# Shaping a minibinder against barley Barwin

The target is Barwin, from Hordeum vulgare: QQANDVRATYHYYRPAQNNWDLGAPAVSAYCATWDASKPLSWRSKYGWTAFCGPAGPRGQAACGKCLRVTNPATGAQITARIVDQCANGGLDLDWDTVFTKIDTNGIGYQQGHLNVNYQFVDCRD

The starting binder has 65 residues: MQVLVQSQDGPYIKELKDEKELLEYIIEIAEEYGSVEGAELVVNPKLRFYILFVGGRIFRFRILN

Computed backbone of the complex, before any changes:
């Protein structure tokens, strides 16, 4: 499953500061119910994102899945793991581990969002 | 009871008496930004947090103590 030209905002999960703990008080991620007990190697394998896009599973079924996220304006790509739900109709990318990695020209930060393409991919867990 | 509230306007601590007051506070927020009927509330009882989705906004409530 995939979608193009999807709104991607950013969120400050600060995963490294919070020891990649989905249930840390400052994180409190939607997927923590099911995935907080996963080993560190799983929780930190990819950067984090919330998912509420038009194509793909919803709610719990989306948790732990991986997205290849492409910024078509620059061609930058990164794989991110779904750890949370959002409400913007697209993605809410972790700042440190995803958004800054594909907003290499800073336009997304200036506008408060990017328009991205995403594709569900095998996490290779 | 101290509750960490996280929203688009940044985090703050809310002092509440108990979970009943927290639920009342969540309802107030739901009505401020939309309606209770149009809101979704996710509860994690083990980690003691709530996530409110209302009016295109997300509010997180984590009981700290």
């Amino acid at each position: 499953q995939q979608a193009n030209d999807v709104r991607a905002t950013y969120h400050y999960y600060r995963p490294a500061q919070n020891n990649w703990d989905l249930g840390a008080p400052a994180v409190s991620a939607y997927c923590a119910t099911w995935d907080a007990s996963k080993p560190l190697s799983w929780r930190s394998k990819y950067g984090w994102t919330a998912f509420c896009g038009p194509a793909g599973p919803r709610g719990q079924a989306a948790c732990g899945k991986c997205l290849r996220v492409t910024n078509p304006a620059t061609g930058a790509q990164i794989t991110a793991r779904i750890v949370d739900q959002c409400a913007n109709g697209g993605l809410d990318l972790d700042w440190d581990t995803v958004f800054t990695k594909i907003d290499t020209n800073g336009i997304g930060y200036q506008q408060g969002h990017l328009n991205v393409n995403y594709q569900f991919v095998d996490c290779r867990d | 009871m101290q509750v960490l509230v996280q929203s688009q306007d940044g985090p703050y601590i809310k002092e509440l008496k108990d979970e009943k007051e927290l639920l009342e506070y969540i309802i107030e927020i739901a009505e401020e930004y939309g309606s209770v009927e149009g809101a979704e509330l996710v509860v994690n009882p083990k980690l003691r947090f709530y996530i409110l989705f209302v009016g295109g906004r997300i509010f997180r409530f984590r009981i700290l103590n």

The site on Barwin is mostly loops. One stretch, from Gly23 to Tyr30, leads into helical Ala32 and Thr33; another runs from Asp84 to Asn88. The binder faces both mainly with side chains from its strands.

All structures and outcomes here are computed predictions, not measurements. Each candidate is built on and compared with the reference, the best design so far, beginning with the starting binder.

## The fifth strand

What does I58H do, placing histidine on the binder's fifth strand?

Result: The candidate is predicted to bind more weakly. Ile58 rests against Barwin's Cys86 and Ala87, whereas the histidine variant has no reliably modelled position. A bulky polar ring may suit this patch poorly.

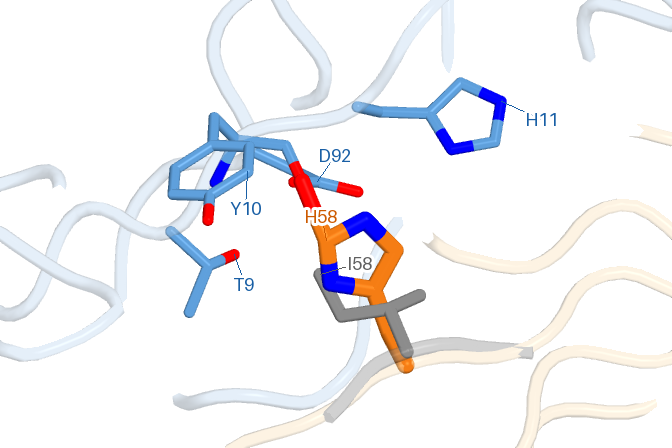
I58H, with the old binder overlaid on the new pose, shows the old side chain in gray, the new in orange, and target Thr9, Tyr10, His11 and Asp92 in blue. Throughout, dashed lines are the polar contacts of just the one model drawn; some don't hold up in repeat predictions, and the text doesn't count them.

What about R62V, farther along that strand?

Result: It is predicted to bind far worse. Arg62 hydrogen-bonds to the target backbone at Gly23 and Ala24 and lies against Pro25. Valine's side chain cannot make such bonds, and its branching may fit badly, but no dependable complex emerges to show the cause.

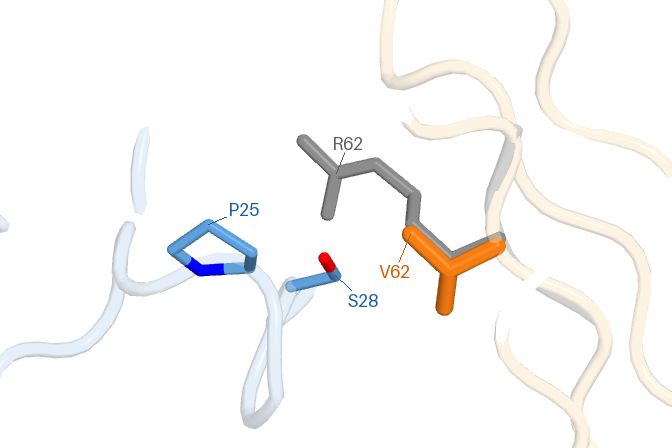
R62V is shown with target Pro25 and Ser28, the old binder overlaid on the new pose.

How does I58T+R62S fare, with small hydroxyl side chains at both positions?

Result: It is predicted to bind far more tightly and becomes the reference. Ser62 keeps the contact with target Pro25 and hydrogen-bonds to its backbone and to Ser28, while Thr58 only grazes Cys86 and Ala87. Binder Leu47 and Phe49 gain contacts with target Ala32 and Ala29, respectively. Shorter side chains may let the sheet settle closer, though neither substitution can be credited alone.

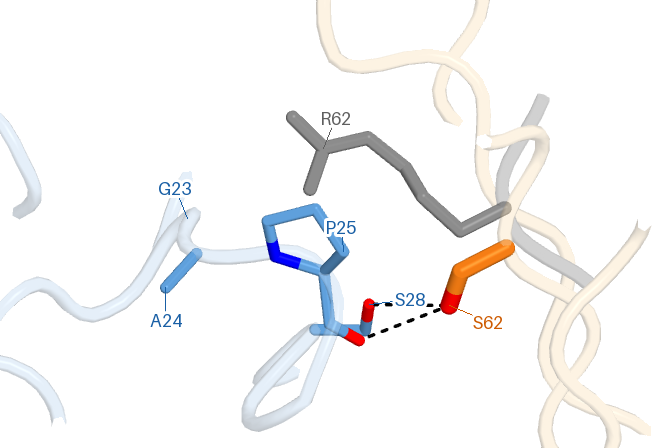
R62S is shown with target Gly23, Ala24, Pro25 and Ser28.

## The central strands and adjoining loops

What follows from F49I+F53W, replacing two phenylalanines on the fourth strand?

Result: The pair is expected to reduce affinity greatly. Phe49 covers target Ser28, Ala29 and Ala32, and Phe53 covers Gln85, Cys86 and Ala87. With one shrunk and the other enlarged, the binder cannot be placed with confidence, and either change could be responsible.

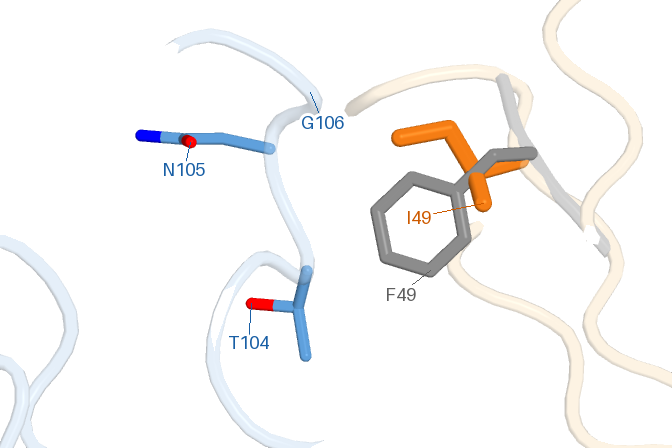
F49I is shown with target Thr104, Asn105 and Gly106, the old binder overlaid on the new pose.

What happens when G56D puts an acid in a binder loop?

Result: This candidate is predicted to bind better, and Asp56 is carried forward. Like glycine, it only brushes target Ala87 and Asn88, but binder Leu47 now reaches target Gly23. The benefit may be indirect, perhaps through a less flexible loop.

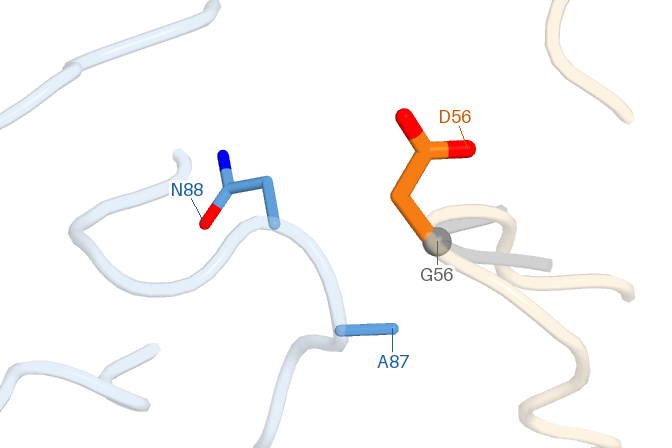
G56D appears beside target Ala87 and Asn88.

How does I13T+V42Y, on the second and third strands, compare?

Result: It is predicted to bind worse, though with some doubt. Position 13 has no lasting target contact either way. Tyr42 keeps valine's contact with target Tyr30 and adds a hydrogen bond to Thr33. However, binder Glu40 loses its hydrogen bond to Gln85, Leu47 leaves Gly23 and Phe49 leaves Ala32, suggesting that the ring unsettles the wider fit.

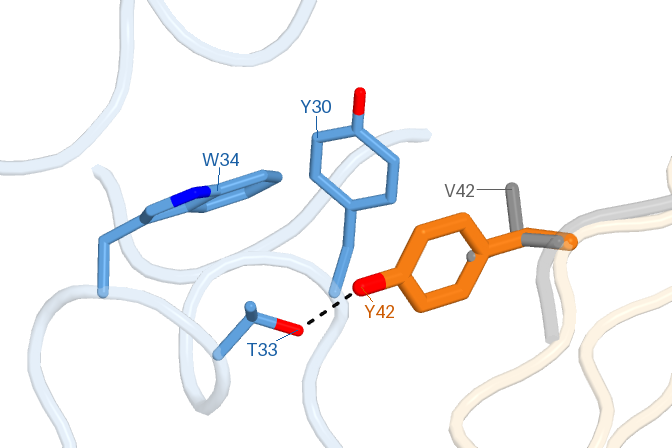
V42Y appears with target Tyr30, Thr33 and Trp34.

And tyrosine in a loop, with L47Y?

Result: It is expected to enhance affinity slightly and joins the reference. Tyr47 retains leucine's contacts with target Gly23 and Ala32 and extends to Ala36. The extra covered surface plausibly explains the small gain.

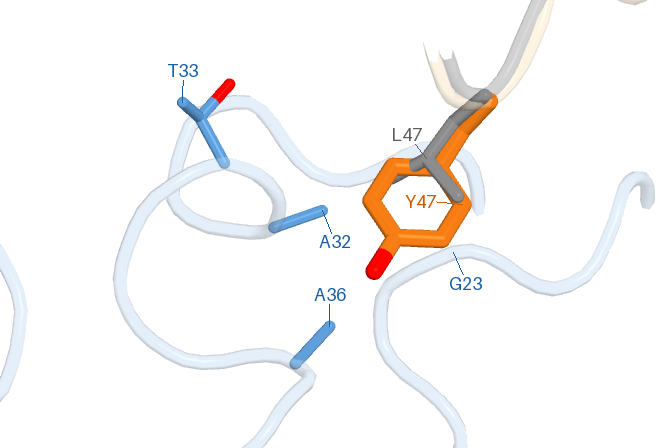
L47Y appears with target Gly23, Ala32, Thr33 and Ala36.

What do two alanines, G55A+S62A, do?

Result: Predicted binding is about the same, so the reference stands. Loop position 55 skims target Ala87 either way. Ala62 gives up serine's hydrogen bonds but stays against target Pro25, which binder Leu4 now also meets. Those bonds appear dispensable.

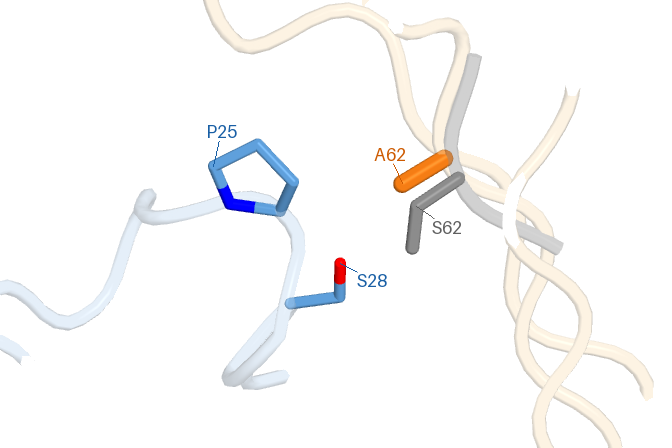
S62A is drawn with target Pro25 and Ser28.

What if F53M exchanges a ring for a flexible chain?

Result: Expected affinity hardly changes, and Phe53 stays. Methionine covers the same target residues, Gln85, Cys86 and Ala87, so an aromatic ring seems unnecessary. Binder Thr58 gains a hydrogen bond to the Ala87 backbone, while Glu40 loses its bond to Gln85.

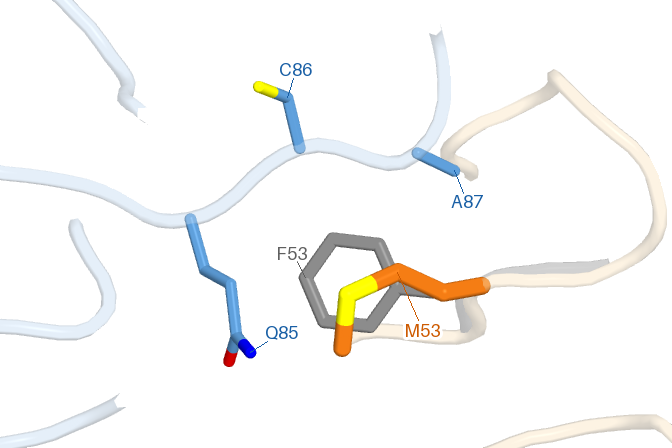
F53M is drawn with target Gln85, Cys86 and Ala87.

And F53I at the same position?

Result: It is predicted to bind more weakly. Ile53 touches target Gln85 and Ala87 but misses Cys86. Binder Thr58 again bonds to the Ala87 backbone, yet Leu4 and Gln6 both lose hold of target Ala26. Hydrophobicity alone seems insufficient; reach and shape probably count too.

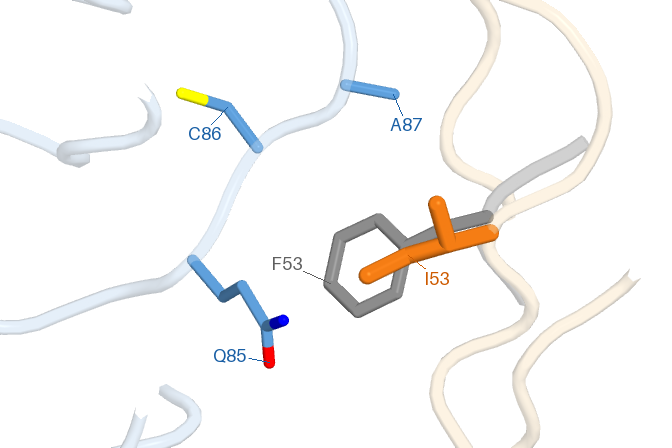
F53I is drawn with target Gln85, Cys86 and Ala87.

What comes of K46I+D56E, in two binder loops?

Result: It is predicted to bind about as well and is not adopted. Ile46 grazes target Thr33, where lysine had no lasting contact, and Glu56 remains at the fringe of Ala87 and Asn88. Binder Leu4 loses target Ala26 without evident cost. These peripheral positions seem tolerant of both changes.

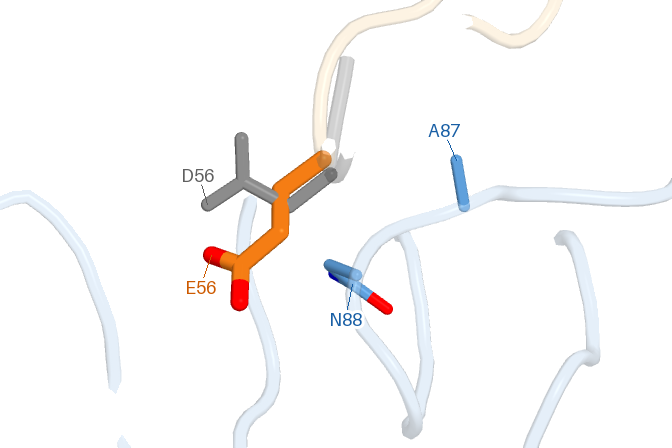
D56E is drawn with target Ala87 and Asn88.

## Across the sheet, from the first strand

What does L4M do on the first strand?

Result: Predicted affinity is essentially unchanged, and Leu4 remains. Methionine lies against target Ala26 as leucine does, so either nonpolar chain appears to serve.

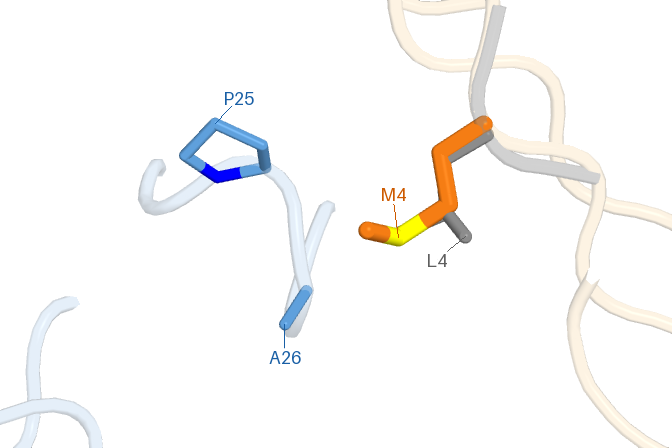
L4M is shown with target Pro25 and Ala26.

How does N44Y fare on the third strand?

Result: It is predicted to bind far more weakly. Asn44 hydrogen-bonds to target Thr33, and the tyrosine variant yields no trustworthy complex. A large ring probably cannot occupy the place of this compact amide.

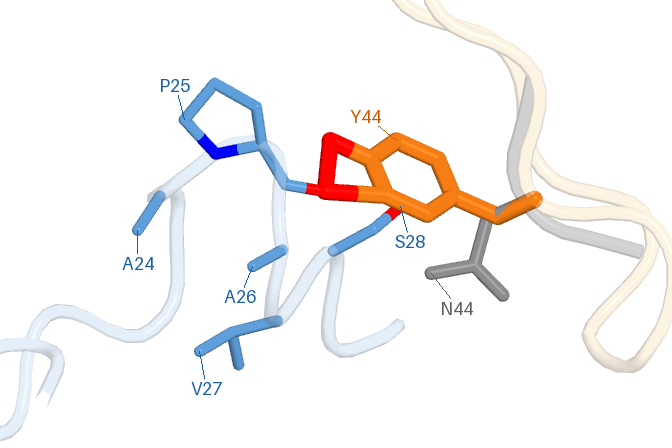
N44Y is shown with target Ala24 through Ser28, the old binder overlaid on the new pose.

What about Q6N+F53L, which trims side chains on the first and fourth strands?

Result: The pair is expected to reduce affinity. Gln6 hydrogen-bonds to the backbone of target Ala26; asparagine, one carbon shorter, merely brushes Ala26 and His11. Leu53 still covers target Gln85 through Ala87, although binder Glu40 loses its bond to Gln85. Lost reach at position 6 is a plausible cause, but it is not tested alone.

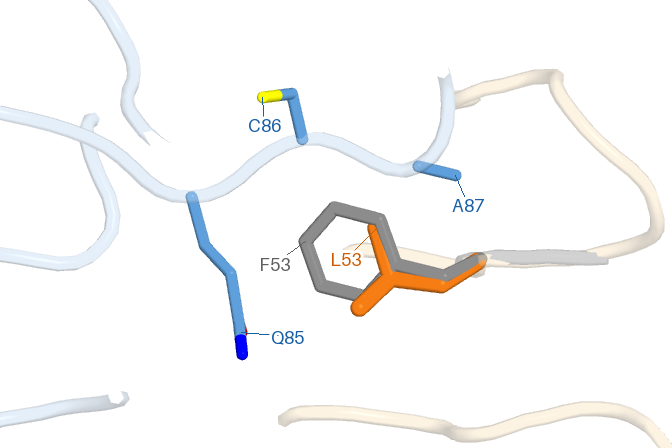
F53L is shown with target Gln85, Cys86 and Ala87.

What does S62A do by itself?

Result: It is predicted to bind about equally, and Ser62 is kept. Again the hydrogen bonds to target Pro25 and Ser28 vanish, while binder Ala62 and Leu4 lie against Pro25. Small size may matter more than the hydroxyl, or the added packing may compensate.

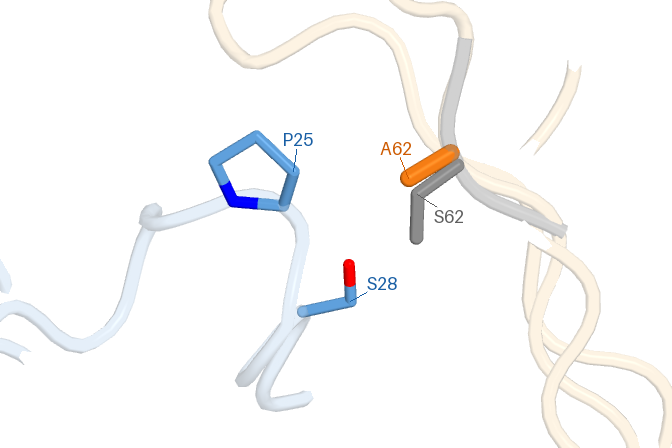
S62A is shown beside target Pro25 and Ser28.

## The face opposite Barwin's Gln85 loop

How does N44Y+F53H compare with the reference?

Result: It is predicted to bind far worse. The substitutions replace the partners of target Thr33 and of Gln85 through Ala87, and the binder's placement becomes uncertain. N44Y alone already does comparable harm, so little can be concluded about histidine.

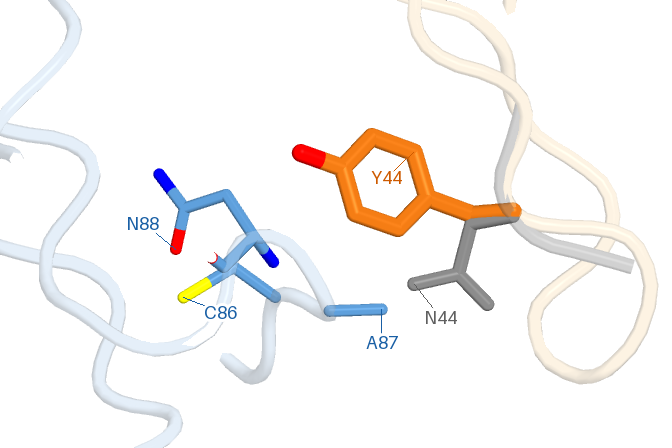
N44Y is shown with target Cys86, Ala87 and Asn88, the old binder overlaid on the new pose.

What if F53Q supplies a polar amide?

Result: It is expected to reduce affinity sharply. Gln53 still meets target Cys86 and Ala87, but target Gln85 loses both this side chain's packing and the bond from binder Glu40. Similarly sized methionine loses that bond harmlessly, which points to a need for nonpolar cover here.

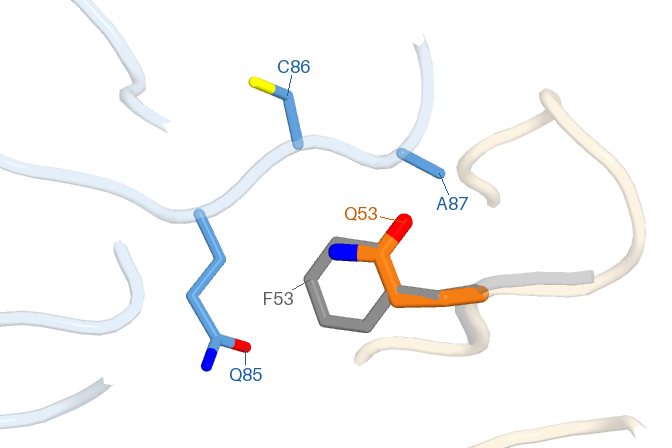
F53Q appears with target Gln85, Cys86 and Ala87.

What follows from F49Y+F53A?

Result: It is predicted to bind much more weakly, with no reliable arrangement on Barwin. Alanine removes the ring that covers target Gln85 through Ala87, while tyrosine adds a hydroxyl to the ring facing Ser28, Ala29 and Ala32. Lost packing, crowding or both could be responsible.

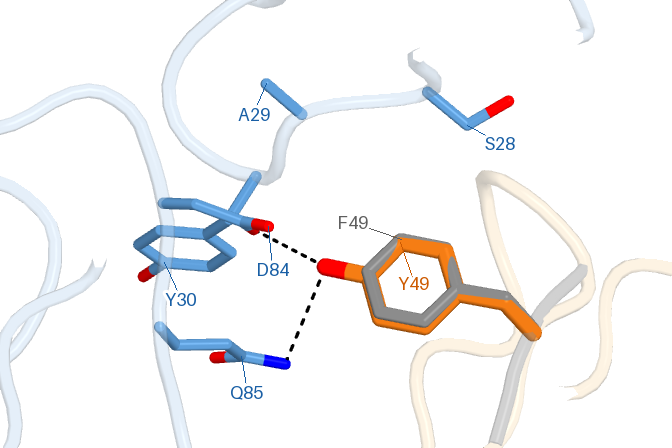
F49Y is shown with target Ser28, Ala29, Tyr30, Asp84 and Gln85, the old binder overlaid on the new pose.

What does G55V+T58M do, adding bulk to a loop and the fifth strand?

Result: It is predicted to bind worse. Met58 presses against target Gln85 and Cys86, beyond threonine's light touch, while Val55 loses glycine's faint contact with Ala87. Binder Leu4 and Gln6 release target Ala26, and Glu40 releases Gln85. The local gain may come at the price of shifting the whole sheet.

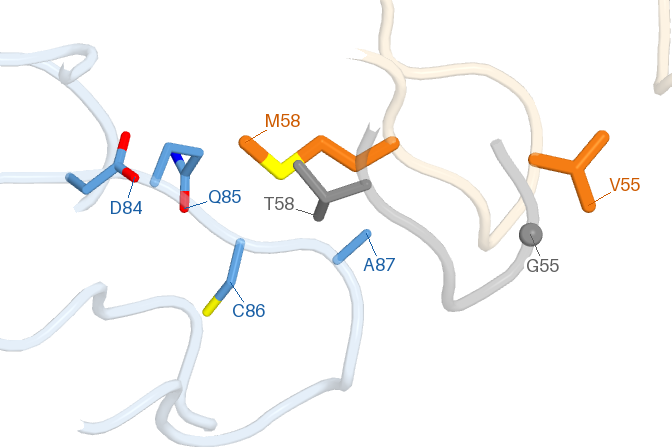
G55V+T58M appears with target Asp84, Gln85, Cys86 and Ala87.

## The whole interface

The best design carries L47Y+G56D+I58T+R62S and is predicted to bind far more tightly than the start, with a confidently modelled interface.

Its sequence is: MQVLVQSQDGPYIKELKDEKELLEYIIEIAEEYGSVEGAELVVNPKYRFYILFVGDRTFRFSILN

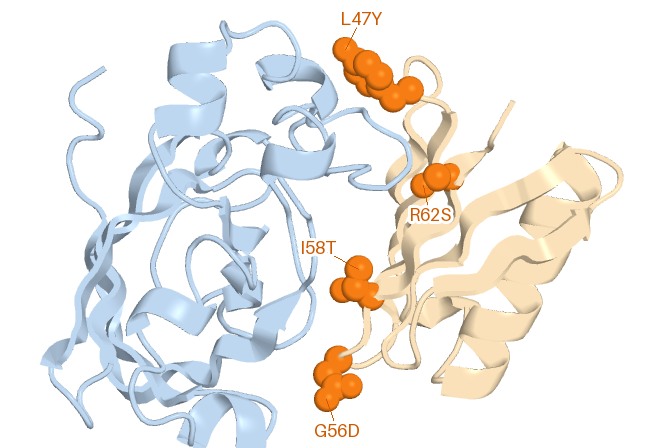
The final complex shows Barwin in pale blue and the binder in pale orange, with side chains that differ from the start as orange spheres.

What, then, does Barwin want from a binder? The predictions favor a nonpolar center: binder Val42 and Ile51 on target Tyr30, Phe49 over Ser28, Ala29 and Ala32, and phenylalanine or methionine at 53 across Gln85 through Ala87. Around it, binder Gln6 hydrogen-bonds to the Ala26 backbone and Asn44 to Thr33. Binder Arg60, never varied, bonds to the Ser28 backbone and forms a salt bridge with Asp84.

At the binder's edges, the predictions favor tyrosine at 47, an acidic residue at 56, and threonine at 58 together with serine or alanine at 62. They disfavor tyrosine at 44 and probably at 42, isoleucine or glutamine at 53, histidine at 58 and valine at 62, as well as added bulk that gains a local contact while loosening others across the sheet.